# Fitting a helical minibinder to a SpoVT-AbrB domain protein

The starting design is a 78-residue minibinder that rests its second and third helices against a SpoVT-AbrB domain-containing protein from Bacillota. The target sequence may represent just one domain of that protein.

Starting design: SEEEDARYLRELLRRARSELRRAARSRDRGERRRHLDNALAVLVAAAITVRHVSGRRGRRLYREIMRLYRRYKREMAR

Target: MKKNGKYAWTATVGEKGQIVIPKQARNLFQIKPGDTLLLLGDEEKGIAIPPKGAFATLFEKAFEEGEG

Backbone model:
């Protein structure tokens, strides 16, 4: 049975640009110390952090669009 | 600027190499996977960033990214 997995959290940006990912989010998405997160920026849509499962697909898409 | 992007890209490549080395040296399966995931995240950023670097330098950096991605895939297959 599939459940609605939508959540919302806030994080305040510090003086050096840092944010703290809320503990509930870290637990839910298995974010651990030492993990490297990918931040995808779009000037109109903002910043997204995709799941690790998407990285390979994102790489291949980015690489294909860069090939002339 | 293109120089800013090239500088950032070189930093990303250094990070990817470091993560791949650490993955290859790790005996703990969880630690190894963390380093491989980190390397791939960095490589995605590199693949996007290299689009902002033109000419011969850009082509050289593009080939280096592909080389590191192939290395990543070999390490994942172990």
């Amino acid at each position: 049975m599939k459940k609605n997995g939508k959540y919302a959290w806030t994080a305040t940006v510090g003086e050096k640009g840092q944010i703290v990912i809320p503990k509930q989010a870290r637990n839910l998405f298995q974010i651990k110390p030492g993990d490297t997160l990918l931040l995808l920026g779009d000037e109109e849509k903002g910043i997204a952090i995709p799941p690790k499962g998407a990285f390979a697909t994102l790489f291949e898409k980015a690489f294909e669009e860069g090939e002339g | 600027s293109e120089e800013e992007d090239a500088r950032y890209l070189r930093e990303l490549l250094r990070r990817a190499r470091s993560e791949l080395r650490r993955a290859a040296r790790s005996r703990d399966r969880g630690e190894r996977r963390r380093h491989l995931d980190n390397a791939l995240a960095v490589l995605v950023a590199a693949a996007i960033t290299v689009r902002h670097v033109s000419g011969r330098r850009g082509r050289r950096l593009y080939r280096e990214i592909m080389r590191l991605y192939r290395r990543y895939k070999r390490e994942m297959a172990r």

On binder helix 2, R34 and N38 meet the target loop running from G34 to T36. Farther along, binder L40, A41, L43, V44 and A47 cover a hydrophobic patch around target F55 and F59, and binder R51 forms a salt bridge with target E65. From helix 3, binder Y62, I65, M66 and Y69 gather around target F59 and F63.

Every structure and change in binding described here is predicted, not measured. Each step makes one or more replacements in the best binder so far, called the working design.

## 1. V44I

What does V44I do to the strength of the complex? It is predicted to weaken it.

Binder V44 sits at the heart of the interface, among target L38, F55, L58 and F59. Isoleucine is only one carbon larger, yet the variant has no reliable bound pose, which suggests there is little spare room here. Valine stays.

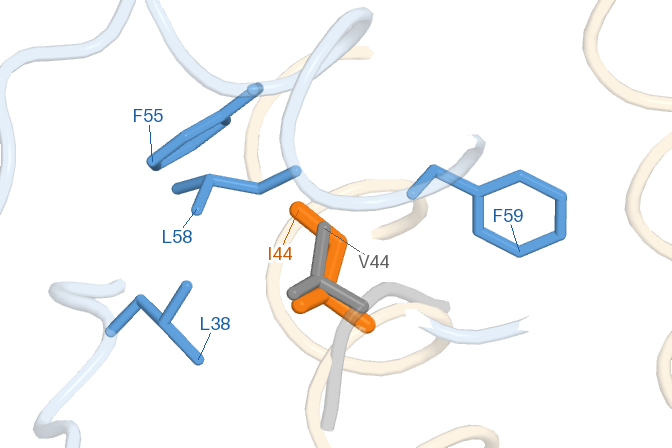
V44I among target L38, F55, L58 and F59, with the old side chain in gray, the new one in orange and target residues in blue. Dashes in these pictures mark polar contacts in a single prediction; the text goes by what most predictions agree on, which may be fewer bonds.

## 2. A47F

Does A47F make the binder hold the target better? No, predicted binding is far worse.

The methyl group of binder A47, on helix 2, lies against target F59. With phenylalanine there, the binder cannot be placed with confidence. A ring may seem a natural partner for another ring, but this one probably does not fit in the gap.

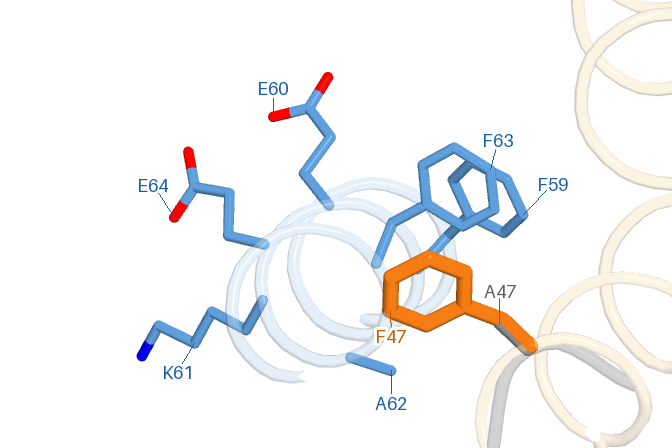
A47F laid onto the earlier design's pose, near target F59, A62 and F63.

## 3. R34S, V44I and Y69M

Does the variant with R34S, V44I and Y69M outperform the working design? No, it is predicted to fall far short.

Binder R34 normally touches target G34, while binder Y69 rests on target F59 and hydrogen-bonds to target E60. Serine has much less reach, methionine lacks the hydroxyl, and no convincing complex emerges. The loss exceeds that of V44I alone, so one or both of its companions probably add harm.

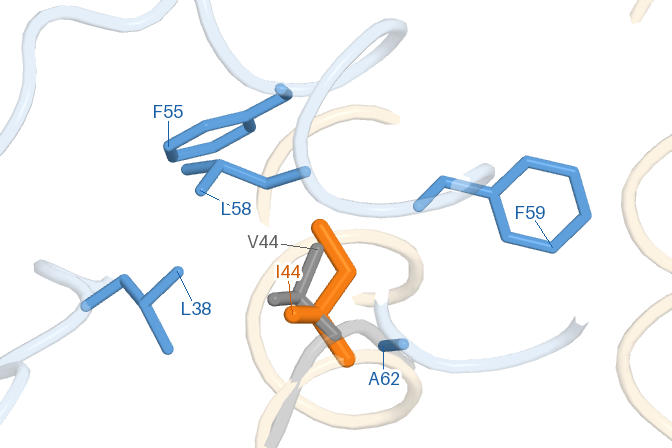
V44I beside target L38, F55, L58, F59 and A62.

## 4. D37N, L40M and Y69K

How do D37N, L40M and Y69K affect the strength of the complex? Together they weaken the modelled binding.

On helix 2, binder D37 leans on target K52, whereas asparagine only grazes target K52 and F55. Methionine at binder position 40 keeps target F55 but trades target A56 for F59. On helix 3, lysine still touches target F59 and turns the hydrogen bond with target E60 into a salt bridge. That charge pair is not enough to carry the set, and the cause of the loss is not isolated.

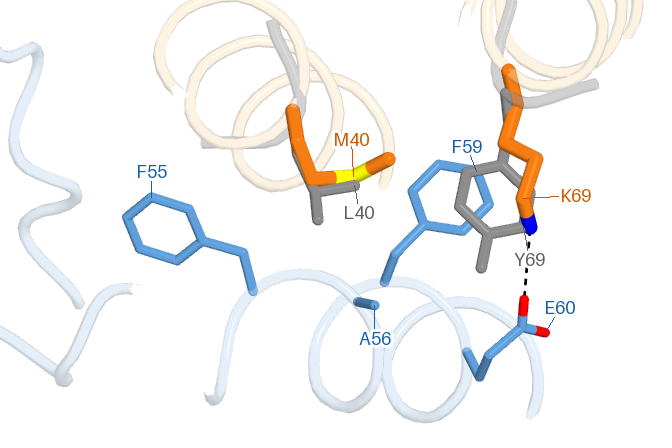
L40M and Y69K with target F55, A56, F59 and E60.

## 5. R15Y, L43F and I65V

Do R15Y, L43F and I65V improve binding? No, the variant is expected to bind worse.

On helix 1, tyrosine hydrogen-bonds to target T36, which arginine hardly reaches. Binder F43 meets target F59 as leucine does, but the shorter V65 loses isoleucine's hold on target F59 and F63. Binder A41 also leaves target T36, and binder Y69 loses its bond to target E60. These losses plausibly outweigh the gain on helix 1.

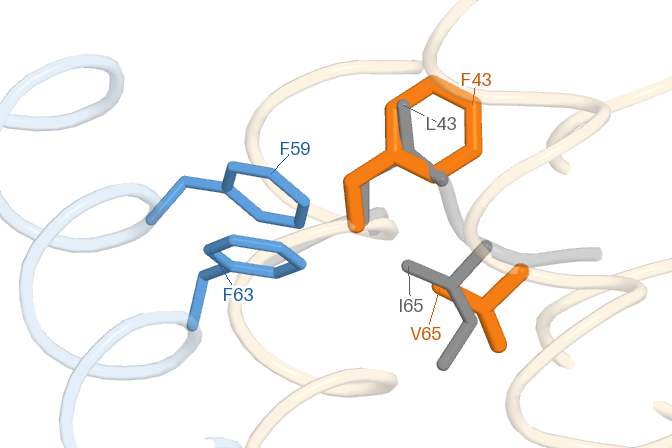
I65V and L43F with target F59 and F63.

## 6. M66A

Does M66A outperform the working design at binding? Yes, it is predicted to do so.

On helix 3, alanine touches target F63 just as methionine does, and binder Y62 gains a contact with target G66. Removing a long, flexible side chain may let this helix settle more comfortably against the target. M66A enters the working design.

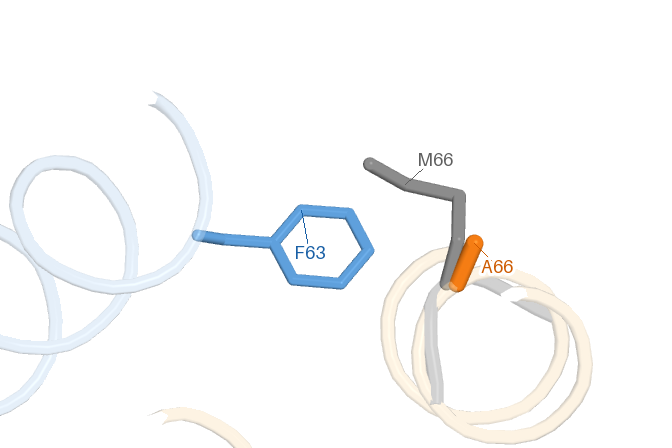
M66A next to target F63.

## 7. I48V

What does I48V do to the strength of the complex? Nothing notable, according to the prediction.

Binder I48, on helix 2, only brushes target L40 and A62, and valine brushes just the latter. The missing carbon apparently contributes little. The working design keeps isoleucine.

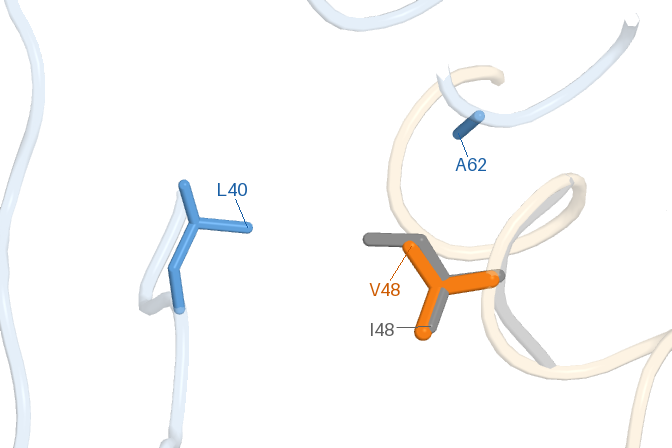
I48V with target L40 and A62.

## 8. R34Q, N38T and V44I

Do R34Q, N38T and V44I give a better grip on the target? No, computed binding goes down.

Binder Q34 adds hydrogen bonds to target D35 and the backbone of target P33 and G34. Threonine at position 38 still bonds to target T36, but loses asparagine's bonds to the backbone of target G34 and T36. Binder I44 keeps valine's neighbors.

Elsewhere, binder D37 exchanges packing against target K52 for a salt bridge, while binder L40 and A41 lose target A56 and T36, respectively. The lost backbone bonds and the larger residue at 44 are both plausible causes. The set is dropped.

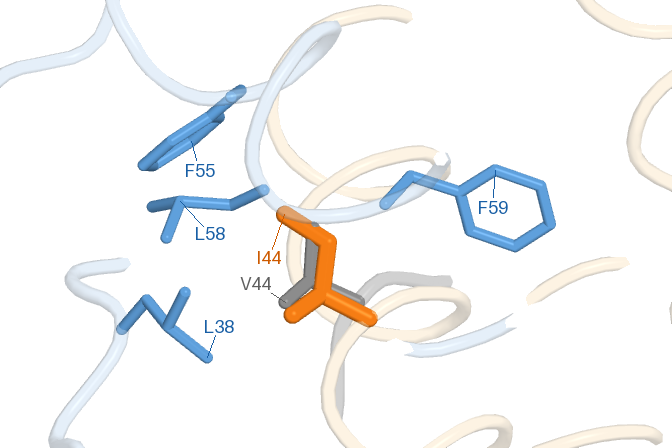
V44I surrounded by target L38, F55, L58 and F59.

## 9. L40F, L43Q and I65V

Does the variant with L40F, L43Q and I65V surpass the working design? No, its predicted binding is much poorer.

Binder L40 normally covers target F55 and A56, while binder L43 and I65 both press on target F59. This step makes the first bulkier, the second polar and the third shorter, and leaves no dependable pose. The hydrophobic surfaces probably no longer match, though no single replacement can be blamed.

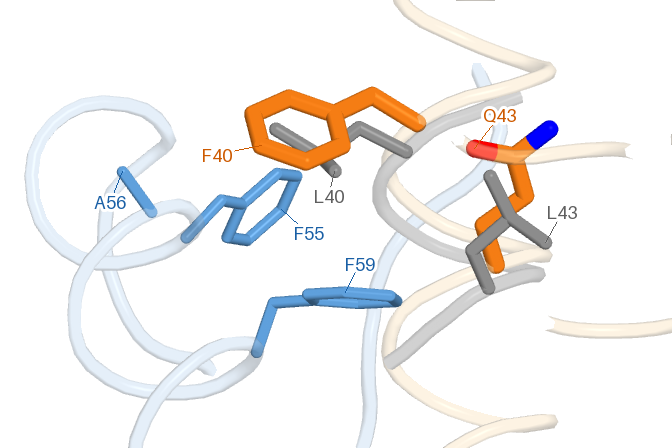
L40F and L43Q with target F55, A56 and F59.

## 10. R34Q

What does R34Q alone do to the complex? It is predicted to strengthen it.

Glutamine keeps arginine's contact with target G34 and adds hydrogen bonds to target D35 and the backbone of target P33, although binder D37 slips off target K52. An amide can both donate and accept hydrogen bonds, which seems to suit this loop. The loss in step 8 therefore likely comes from the accompanying replacements. R34Q is carried forward.

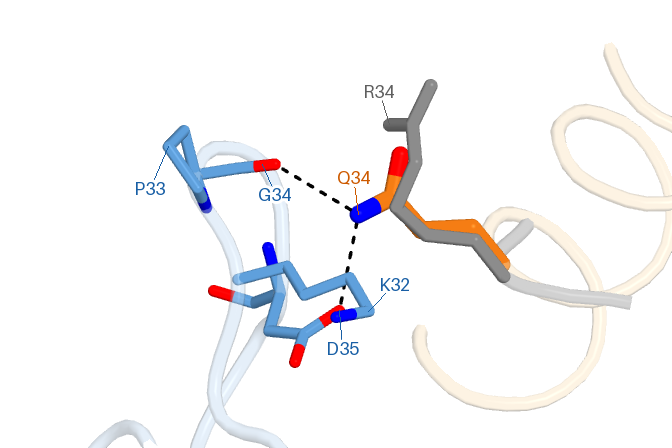
R34Q beside target K32, P33, G34 and D35.

## 11. L13F, Y62R and Y69H

Do L13F, Y62R and Y69H make the binder bind better? Yes, predicted binding goes up.

Position 13, on helix 1, has no lasting contact with the target before or after. Binder R62 keeps target F63 but gives up tyrosine's backbone hydrogen bonds and its contacts with target G66 and E67. Binder H69 keeps target F59 and lets go of target E60. Meanwhile, binder D37 returns to target K52, and binder R51 trades its salt bridge with target E65 for a bond to the backbone of target K61.

With so much lost, the contacts do not readily explain the gain. All three replacements join the working design, their separate effects unknown.

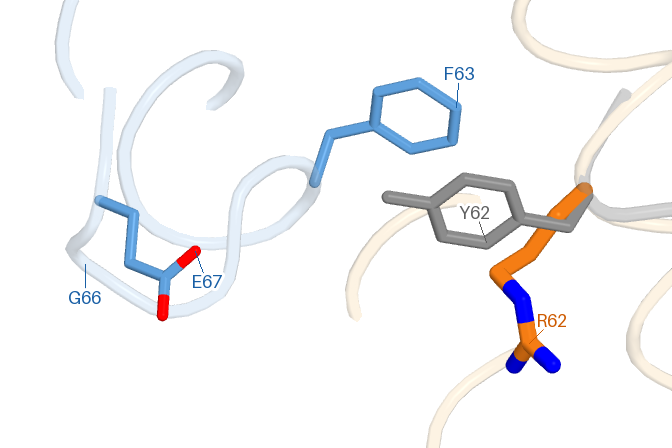
Y62R with target F63, G66 and E67.

## 12. V44L, A47V and R71E

Does the variant with V44L, A47V and R71E outperform the working design? No, it is predicted to underperform by a wide margin.

Binder L44 retains target L38, F55, L58 and F59, and binder V47 retains target F59, A62 and F63. Position 71, on helix 3, reverses its charge but makes no steady contact either way. Binder L40 picks up target F59, yet binder D37 loses target K52, and binder R51 loses its bond to target K61 and its packing against target A62. Extra bulk in the middle of helix 2 may disturb the contacts on either side.

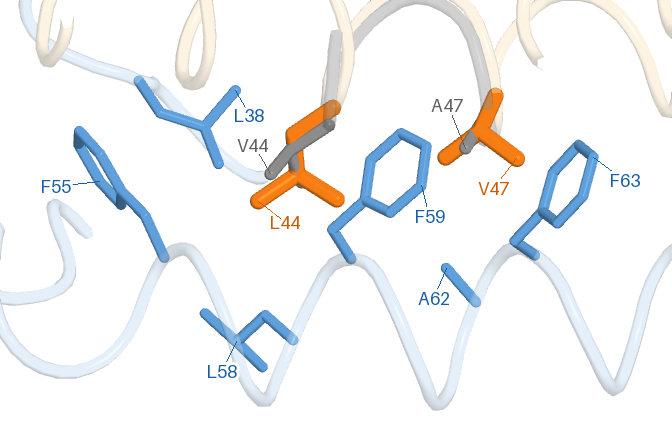
V44L and A47V with target L38, F55, L58, F59, A62 and F63.

## 13. Q34Y, N38H and V44Y

What do Q34Y, N38H and V44Y do to the strength of the complex? They greatly reduce it in the prediction.

Rings replace both the amides that bond to the target loop and the small valine in the hydrophobic patch. No trustworthy bound arrangement results. Both regions may be disrupted, but this step cannot separate the effects.

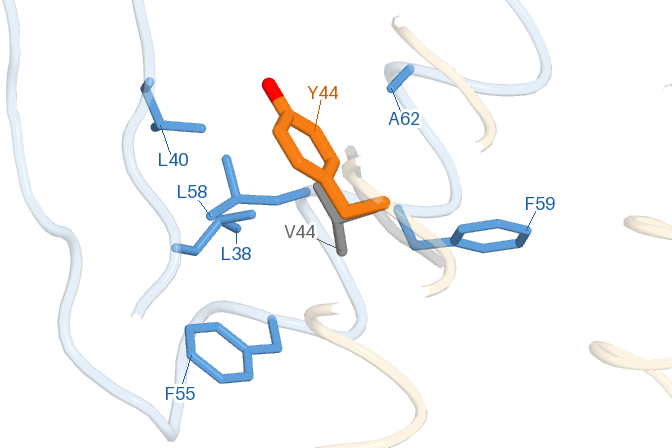
V44Y with target L38, L40, F55, L58, F59 and A62.

## 14. V44Y

Does V44Y by itself improve binding? No, modelled binding drops sharply.

Tyrosine reaches target L40 and A62 but loses target F55. As in step 12, binder L40 gains target F59, binder D37 leaves target K52, and binder R51 loses its bond to target K61. A large ring with a polar tip probably shifts the helix out of its seat. This replacement alone could account for much of the loss in step 13.

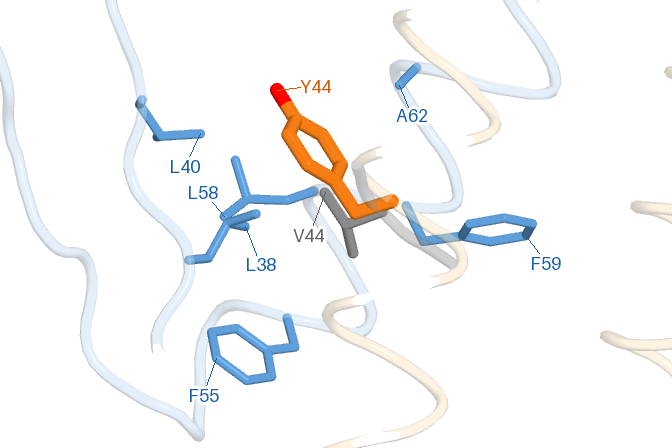
V44Y amid target L38, L40, F55, L58, F59 and A62.

## 15. N38D

Does N38D outdo the working design? No, it is expected to bind far more weakly.

Binder N38 hydrogen-bonds to the backbone of target G34 and T36 and to the side chain of that threonine. Aspartate merely touches target T36, and binder Q34 also loses target P33 and G34. Although nearly the same shape as asparagine, aspartate cannot donate side-chain hydrogen bonds, and it brings a negative charge near target D35. Either difference could loosen the hold on the loop.

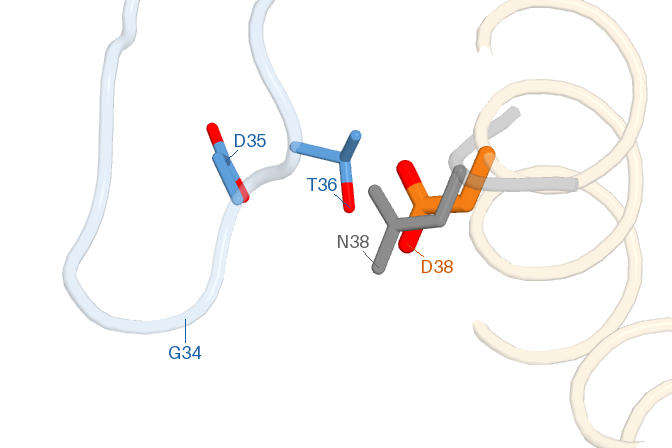
N38D beside target G34, D35 and T36.

## 16. R51K

How does R51K change the strength of the complex? The predicted strength stays about the same.

At this end of helix 2, lysine preserves arginine's packing and backbone hydrogen bond with target A62, but not the bond to target K61. Either long, positive side chain seems adequate. Arginine stays.

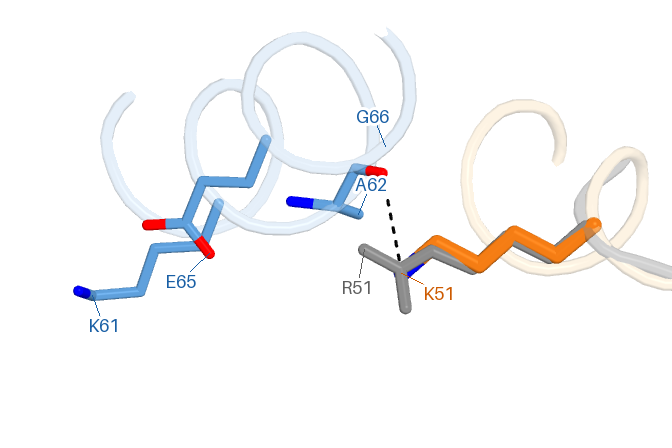
R51K with target K61, A62, E65 and G66.

## 17. V42N

Does V42N make the binder hold the target better? No, computed binding is essentially unchanged.

Valine and asparagine at this helix 2 position both just skim target T36. The new amide gains no hydrogen bond to the target, perhaps because it lies too far toward the edge of the interface. Valine is kept.

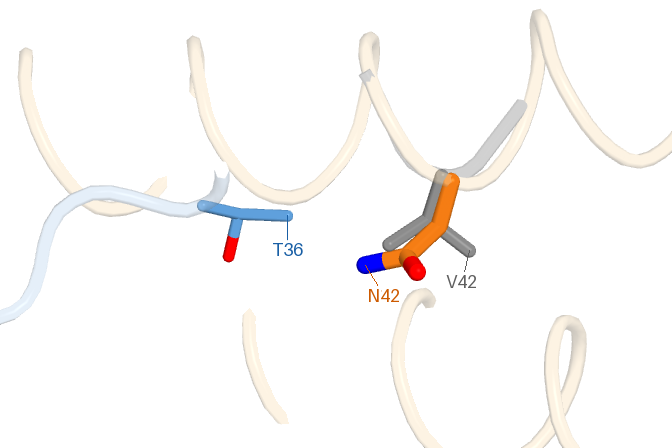
V42N near target T36.

## What this target wants from a binder

The best design carries M66A, R34Q, L13F, Y62R and Y69H, and is predicted to bind far better than the start, with a confidently modelled interface.

Final design: SEEEDARYLRELFRRARSELRRAARSRDRGERRQHLDNALAVLVAAAITVRHVSGRRGRRLRREIARLHRRYKREMAR

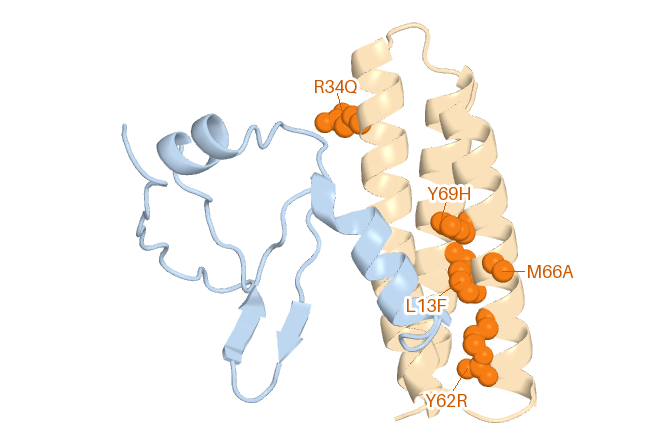
The whole final complex, with the target in pale blue, the binder in pale orange and the side chains that differ from the start as orange spheres.

Against the target loop from P33 to T36, the predictions favor neutral amides that can hydrogen-bond to the backbone: glutamine at binder position 34 and asparagine at 38. Single replacements support both choices.

Against the patch around target F55, F59 and F63, they favor closely fitting aliphatic side chains. Valine at binder position 44 does better than every larger residue tried, and alanine is preferred at 47 and 66. Binder L40, L43 and I65 complete this surface, though they are only changed in combinations. Binder R62 and H69 border it and are supported only as a set with F13.

Binder positions 42, 48 and 51 tolerate the replacements tried, with no notable predicted gain. The clearest things to avoid are extra bulk at 44 or 47 and aspartate at 38. A new hydrogen bond or salt bridge does not guarantee better predicted binding when the same step disturbs the hydrophobic patch or the hold on the loop.